# Changing a minibinder against a TetR family regulator

The target is a TetR family transcriptional regulator from Actinomycetes.

Target sequence: MPAEDPRQRAIDAAVELFHREGFGAVGIDRLTTSIGMSKRTLYKYFDSKDDLLLAVLDSCEGMALRDLPDEDDDSSPRDRILAVFDAQAKYCTDPDFAGCFFVNIATEFRDPDHRAVRIAADHKAKLTQFLVRQARLAGVAAPDDLAEQLTVLHTGAADYALLYGHYPDSTRTAVAALLTAAGL

Starting binder, 70 residues: SVDEIVRKAKTKREAKEILKYLLDILREMKPKASEEEREKIDKLEKRARFLLYHFIFGGEAAWERFQEQR

Structure prediction before any mutation:
């Protein structure tokens, strides 16, 4: 057997399945077939499908930030914020687009106190933290409020795209208006 | 480097398969490696996993951006 870390191999295989097909729709038989592992072996490492999901979420460390602009270039805070939404628009046109993985977890469980939802929210919060930093760099009077508004738009645009099958191009217009009103 | 090997893929699907294969090889090598070699293997594994998840979560758009940046 070429793999020496069966736990991480199972996690890596489950990431794509849960993202593309949805956590609830992916049964144990689907997992064991895709991973190439027996049910007995899988349950040796994970007490349940929920425990596997928690490990998947932990393994996604840093993924929320990887689509964000670098902060060490010459771009203005305004341009960095706009770049977040431009990147989102591109991502939402992908034929494999399945929404935001972390927001989808909240929709699946409908319980903000559930461990999986708390971890997913922590991942999403990294986007908001980036937006707060840009607002502060630009001298915005209420940077947390602006970042919250932008996060609402970012979250809503992705769900809109999932619901209607196309990205809402008016999102960029709304973002630009908020930035102008805030003094950007 | 991991990036150079992955760029030889013609499709996102092929790139993901290459990354899964690279991860399997790196994990097999790690127990047999010296301490210095293990540190290098860990860096390569981190990069390979990052790219695999990047293509999973970002799809074709992430694959296209990866190819355009070099």
């Amino acid at each position: 057997m070429p793999a020496e870390d069966p736990r991480q191999r199972a996690i890596d295989a489950a990431v794509e399945l849960f993202h593309r097909e949805g956590f609830g729709a992916v049964g144990i038989d689907r997992l064991t077939t895709s991973i190439g592992m027996s049910k007995r072996t899988l349950y040796k490492y994970f007490d349940s499908k929920d425990d596997l999901l928690l490990a998947v979420l932990d393994s996604c460390e840093g993924m929320a930030l990887r689509d964000l602009p670098d902060e060490d270039d010459d771009s203005s805070p305004r341009d960095r914020i706009l770049a977040v939404f431009d990147a989102q628009a591109k991502y939402c046109t992908d034929p494999d687009f399945a929404g935001c993985f972390f927001v989808n977890i909240a929709t699946e469980f409908r319980d903000p106190d559930h461990r999986a939802v708390r971890i997913a929210a922590d991942h999403k919060a990294k986007l908001t933290q980036f937006l707060v930093r840009q607002a502060r760099l630009a001298g915005v009077a209420a940077p947390d409020d602006l970042a919250e508004q932008l996060t609402v738009l970012h979250t809503g645009a992705a769900d809109y795209a999932l619901l209607y099958g196309h990205y809402p191009d008016s999102t960029r217009t709304a973002v630009a208006a908020l930035l102008t009103a805030a003094g950007l | 480097s991991v990036d150079e090997i992955v760029r030889k893929a013609k499709t996102k699907r092929e790139a993901k398969e290459i990354l899964k294969y690279l991860l399997d090889i790196l994990r097999e090598m790690k127990p047999k490696a010296s301490e210095e070699e293990r540190e290098k293997i860990d860096k390569l594994e981190k990069r390979a996993r990052f790219l695999l998840y990047h293509f999973i979560f970002g799809g074709e758009a992430a694959w296209e951006r990866f190819q355009e940046q070099r």

All structures and outcomes here are computed, and none has been confirmed by experiment.

## F57->L

Variant F57->L is predicted to roughly preserve affinity relative to the reference, the best design so far, which is initially the starting binder. In binder helix 3, F57 lies against target V15, H19, C60, M63 and F101. Leucine keeps all but C60, suggesting that a smaller hydrophobic side chain can serve this largely nonpolar patch. The reference keeps F57.

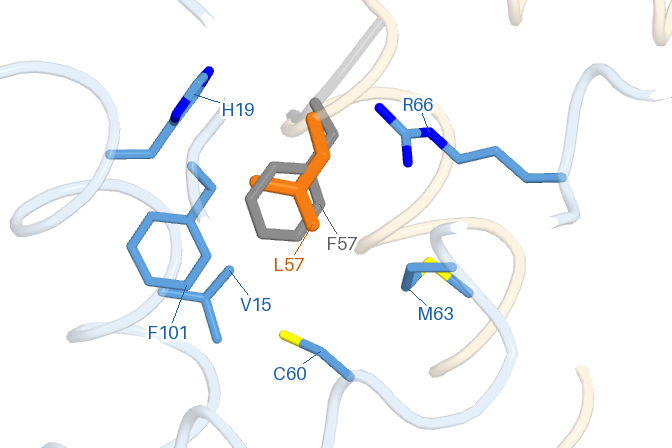
F57->L near target V15, H19, C60, M63, R66 and F101, with the old side chain gray, the new one orange and target residues blue. Dashes in these pictures mark polar contacts in a single prediction; the text goes by what most predictions agree on, which may be fewer bonds.

## K16->P, R49->L, E60->D

Carrying K16->P, R49->L and E60->D, the binder is predicted to be far weaker than the reference, and the changes are dropped. In the reference, binder K16 and R49 form salt bridges with target E16 and D12, while E60 contacts target D94. The mutant has no reliable pose. Lost positive charges and a proline disrupting helix 2 are plausible causes, but cannot be separated.

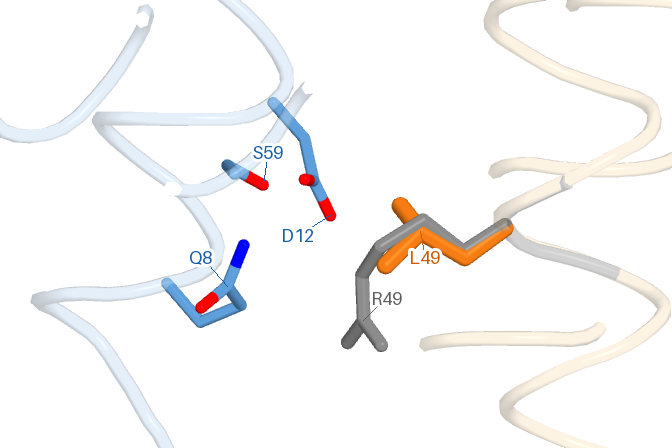
R49->L laid onto the earlier pose, with target Q8, D12 and S59.

## R49->N, H54->W, G59->K

With R49->N, H54->W and G59->K, the binder is expected to associate far less readily than the reference. The model cannot place it confidently. Asparagine removes the charge that pairs with target D12, tryptophan adds bulk where H54 meets target R66, and lysine replaces a flexible loop glycine near target D94. Any of these could contribute, and none is kept.

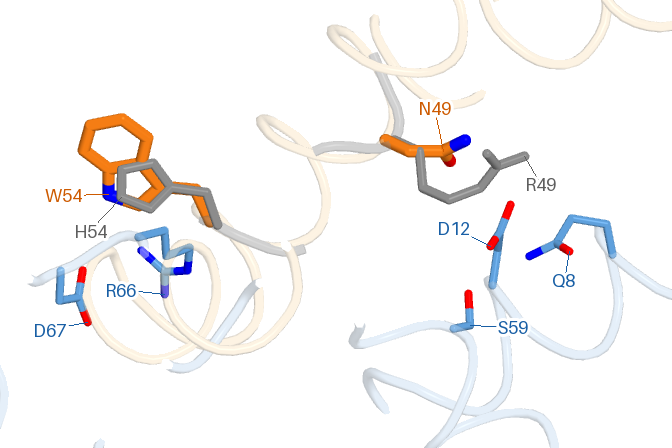
H54->W and R49->N laid onto the earlier pose, with target Q8, D12, S59, R66 and D67.

## R49->K, F57->M, G59->A

The mutant with R49->K, F57->M and G59->A looks like a worse binder in the prediction. Its placement is uncertain, although lysine keeps the charge and methionine stays hydrophobic. Arginine's shape may matter at target Q8 and D12, but the lost ring or stiffer loop could equally be responsible. The reference stands.

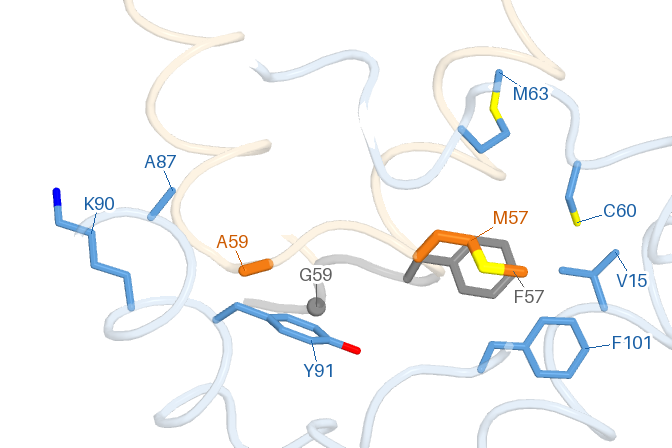
F57->M and G59->A, with target V15, C60, M63, A87, K90, Y91 and F101.

## P31->I, F57->H, G59->N

The combination P31->I, F57->H and G59->N is predicted to lower affinity greatly and is discarded. No dependable pose emerges. In the reference, binder P31 and G59 only graze the target, whereas F57 is well embedded. Polar histidine in that hydrophobic patch is a reasonable suspect, though the other changes could alter the backbone.

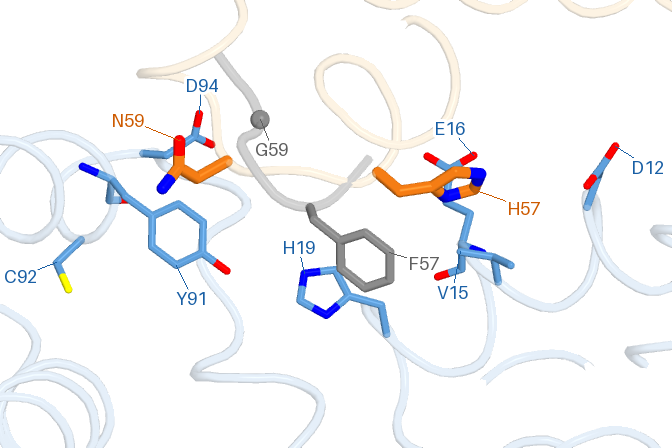
F57->H and G59->N laid onto the earlier pose, with target D12, V15, E16, H19, Y91, C92 and D94.

## R27->W, E28->Q, E60->N

Carrying R27->W, E28->Q and E60->N, the binder is predicted to be stronger, and becomes the reference. In helix 2, W27 exchanges arginine's salt bridge with target D12 for packing against target A3, E4 and D5. Q28 hydrogen-bonds to the backbone of target A3, where glutamate had only brushed nearby residues. N60 retains the backbone hydrogen bond with target D94.

A broad ring may suit the target's N-terminal loop, and removing negative charges near target E4 and D94 may ease repulsion. The gain belongs to the set.

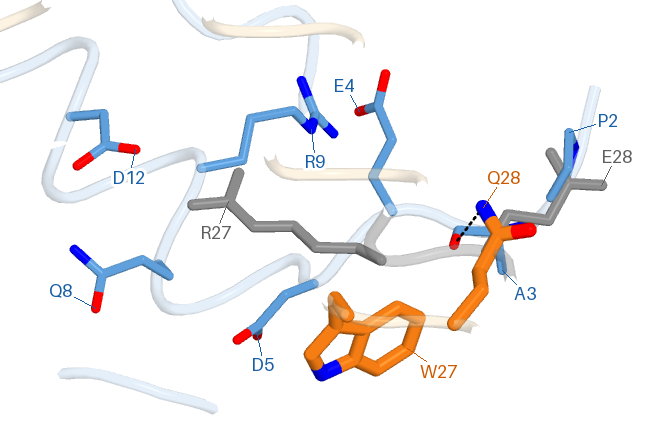
R27->W and E28->Q, with target P2, A3, E4, D5, Q8, R9 and D12.

## R49->S, H54->M, A61->R

With R49->S, H54->M and A61->R, modelled association is far poorer, so the reference stays. The pose is unresolved. Serine cannot replace the salt bridge to target D12, methionine alters the side chain facing target R66 and D67, and arginine brings bulk and like charge toward target K90. Every mutant lacking binder R49 has fared worse, but always with other changes present.

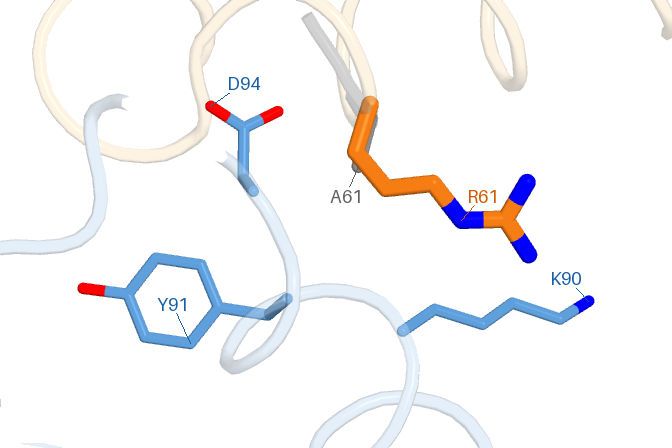
A61->R laid onto the earlier pose, with target K90, Y91 and D94.

## F66->L

The F66->L variant looks like a better binder in the model and becomes the reference. Neither side chain, in binder helix 4, touches the target consistently, so direct contacts do not explain the gain. The pose shifts: binder R13 and K16 replace K12 in pairing with target D96, K30 reaches target D5, and F50 leaves target M63 and R66. Altered packing within the binder may be the cause.

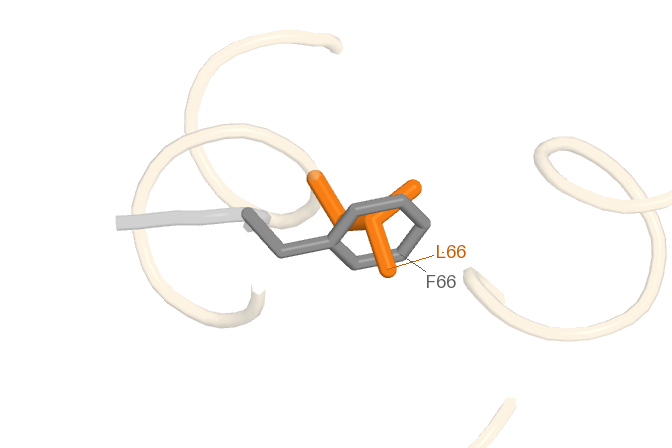
F66->L, with the old binder laid onto the new pose and no target residue close enough to draw.

## N60->F

Variant N60->F is predicted to leave affinity about the same and is not kept. In the shifted pose, binder loop residue N60 rests on target K90 and makes a backbone hydrogen bond with target D67. Phenylalanine preserves these and adds packing on target D67, A87 and Y91. Meanwhile, binder Y53 loses its hydrogen bond to target S59, possibly offsetting the added surface.

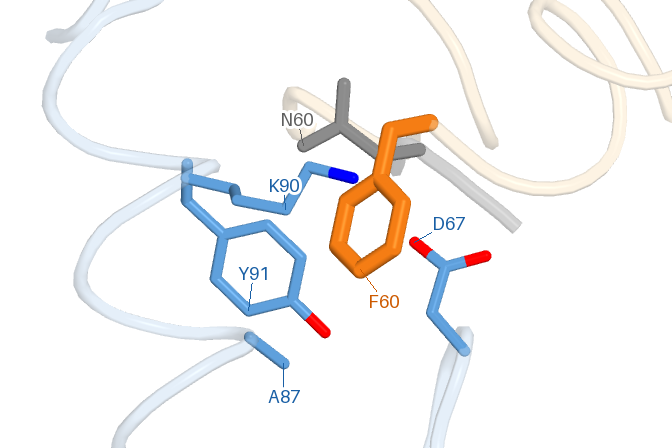
N60->F, with target D67, A87, K90 and Y91.

## I25->V, H54->S, R65->L

Carrying I25->V, H54->S and R65->L, the binder is expected to be about as strong as the reference, which remains in place. Binder positions 25 and 65 have no lasting target contact before or after. Serine gives up most of histidine's packing on target M63 and R66, while binder F50 regains target M63. This suggests that the H54 ring is dispensable.

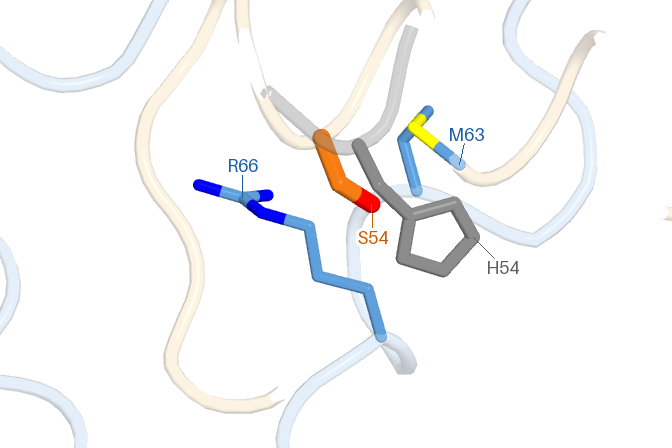
H54->S, with target M63 and R66.

## R13->F, K30->N, A61->G

With R13->F, K30->N and A61->G, the binder is predicted to associate far less readily, and all are rejected. F13 and N30 lose the salt bridges to target D96 and D5, G61 largely lets go of target D67, and the pose moves. Removing positive charges that face acidic loops probably costs something, and glycine may also loosen helix 4. Their separate effects are unknown.

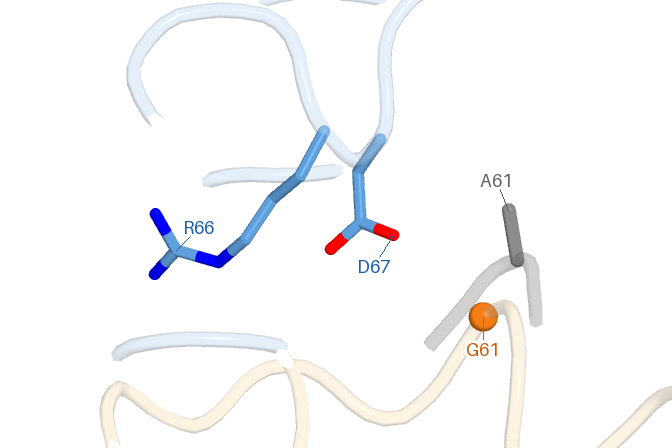
A61->G, with target R66 and D67.

## K20->R, D24->G, H54->S

The mutant with K20->R, D24->G and H54->S looks like a better binder in the prediction and becomes the reference. R20 keeps the salt bridge to target E16. G24 loses the one to target R9 and sits lightly against target P2, A3 and E4. S54 again makes little contact.

In the new pose, binder Y21 packs against target M1 and P2, and I25 against P2, while binder R13 and K16 release target D96. Glycine may make room for the target's N-terminus, although no mutant tests it alone.

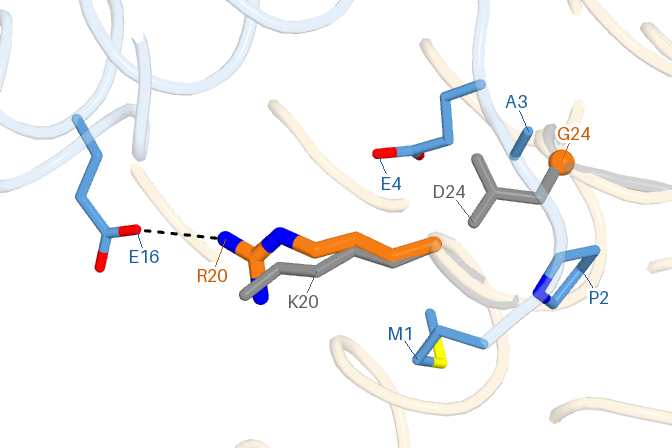
K20->R and D24->G, with the old binder laid onto the new pose beside target M1, P2, A3, E4 and E16.

## I25->V

Variant I25->V is computed to be roughly affinity-preserving. Binder position 25 now touches target P2, and the shorter valine maintains that contact. Either branched hydrophobic side chain appears adequate against the proline ring. I25 stays.

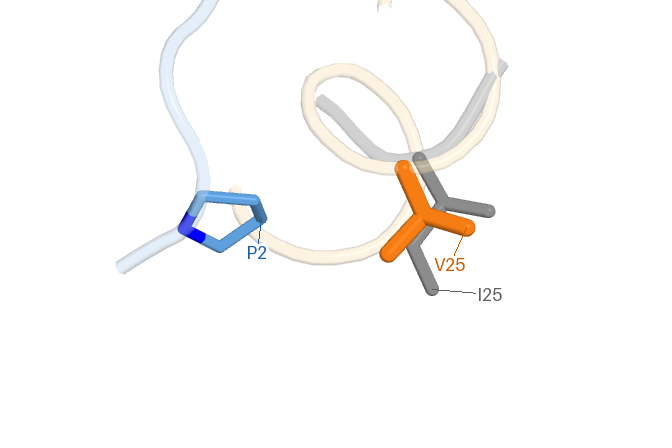
I25->V, with target P2.

## E35->D

Carrying E35->D, the binder is predicted to be little different from the reference. This helix 3 position keeps its charge and stays clear of the target. A new contact between binder L52 and target D12 brings no evident benefit, and E35 is retained.

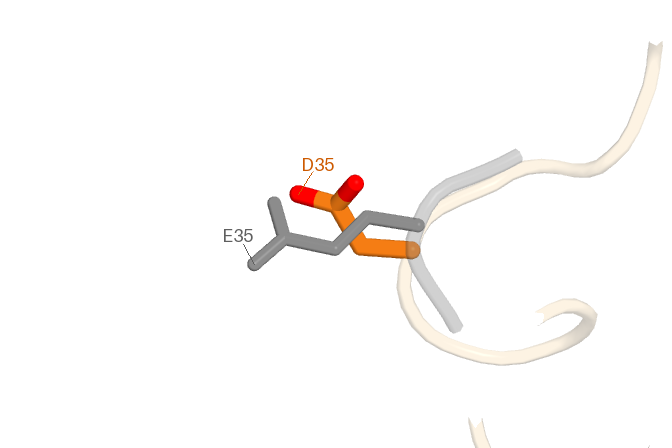
E35->D, with no target residue close enough to draw.

## F50->E

With F50->E, the binder is expected to associate less readily, so F50 stays. Its ring lies against target M63 and R66. Glutamate only skims M63 and forms no salt bridge with R66, while binder N60 loses a hydrogen bond to target D94. The site seems to prefer nonpolar surface, despite the nearby positive charge.

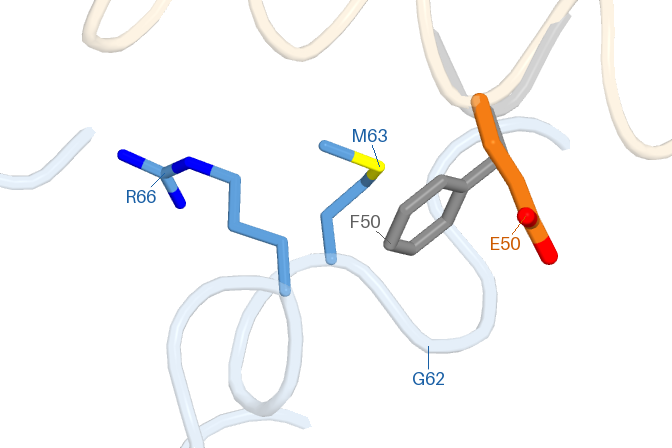
F50->E, with target G62, M63 and R66.

## What the target wants from a binder

The best design carries K20->R, D24->G, R27->W, E28->Q, H54->S, E60->N and F66->L. Its predicted binding is far better than the starting binder's, with a confidently modelled interface.

Final sequence: SVDEIVRKAKTKREAKEILRYLLGILWQMKPKASEEEREKIDKLEKRARFLLYSFIFGGNAAWERLQEQR

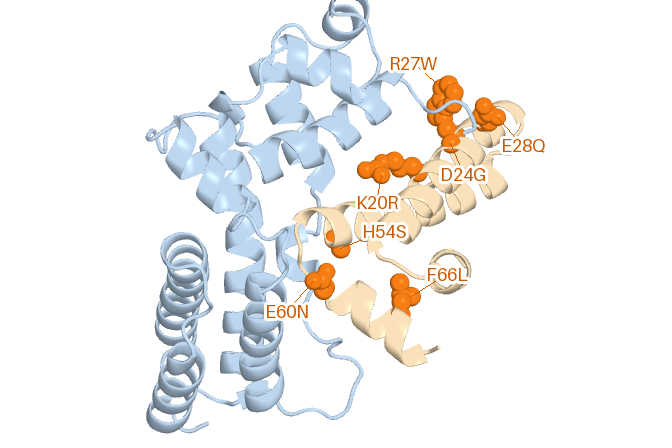
The final complex, with the target pale blue, the binder pale orange and side chains that differ from the start as orange spheres.

The predictions favor a hydrophobic center on binder helix 3: F50 against target M63 and R66, and phenylalanine or leucine at 57 against target V15, M63 and F101. Binder Y53 hydrogen-bonds to target D12 and S59, and I56 covers target V15 and E16, though neither was varied.

Around this center, the favored design sets positive side chains against acidic ones: binder R49 with target D12, K16 and R20 with target E16, and K12 with target D94. Neutral N60 also meets target D94, and binder E64 pairs with target K90. Binder Y21, I25, W27 and Q28 provide packing for the target's N-terminus, with tiny G24 alongside. Serine suffices at binder position 54, and leucine is favored over phenylalanine at 66, apparently indirectly.

The clearest thing to avoid is glutamate at binder position 50. The predictions also caution against replacing R49 or G59, putting histidine at 57 or proline within helix 2, exchanging A61 for arginine or glycine, and stripping positive charges from helix 2, although these warnings all rest on combined changes.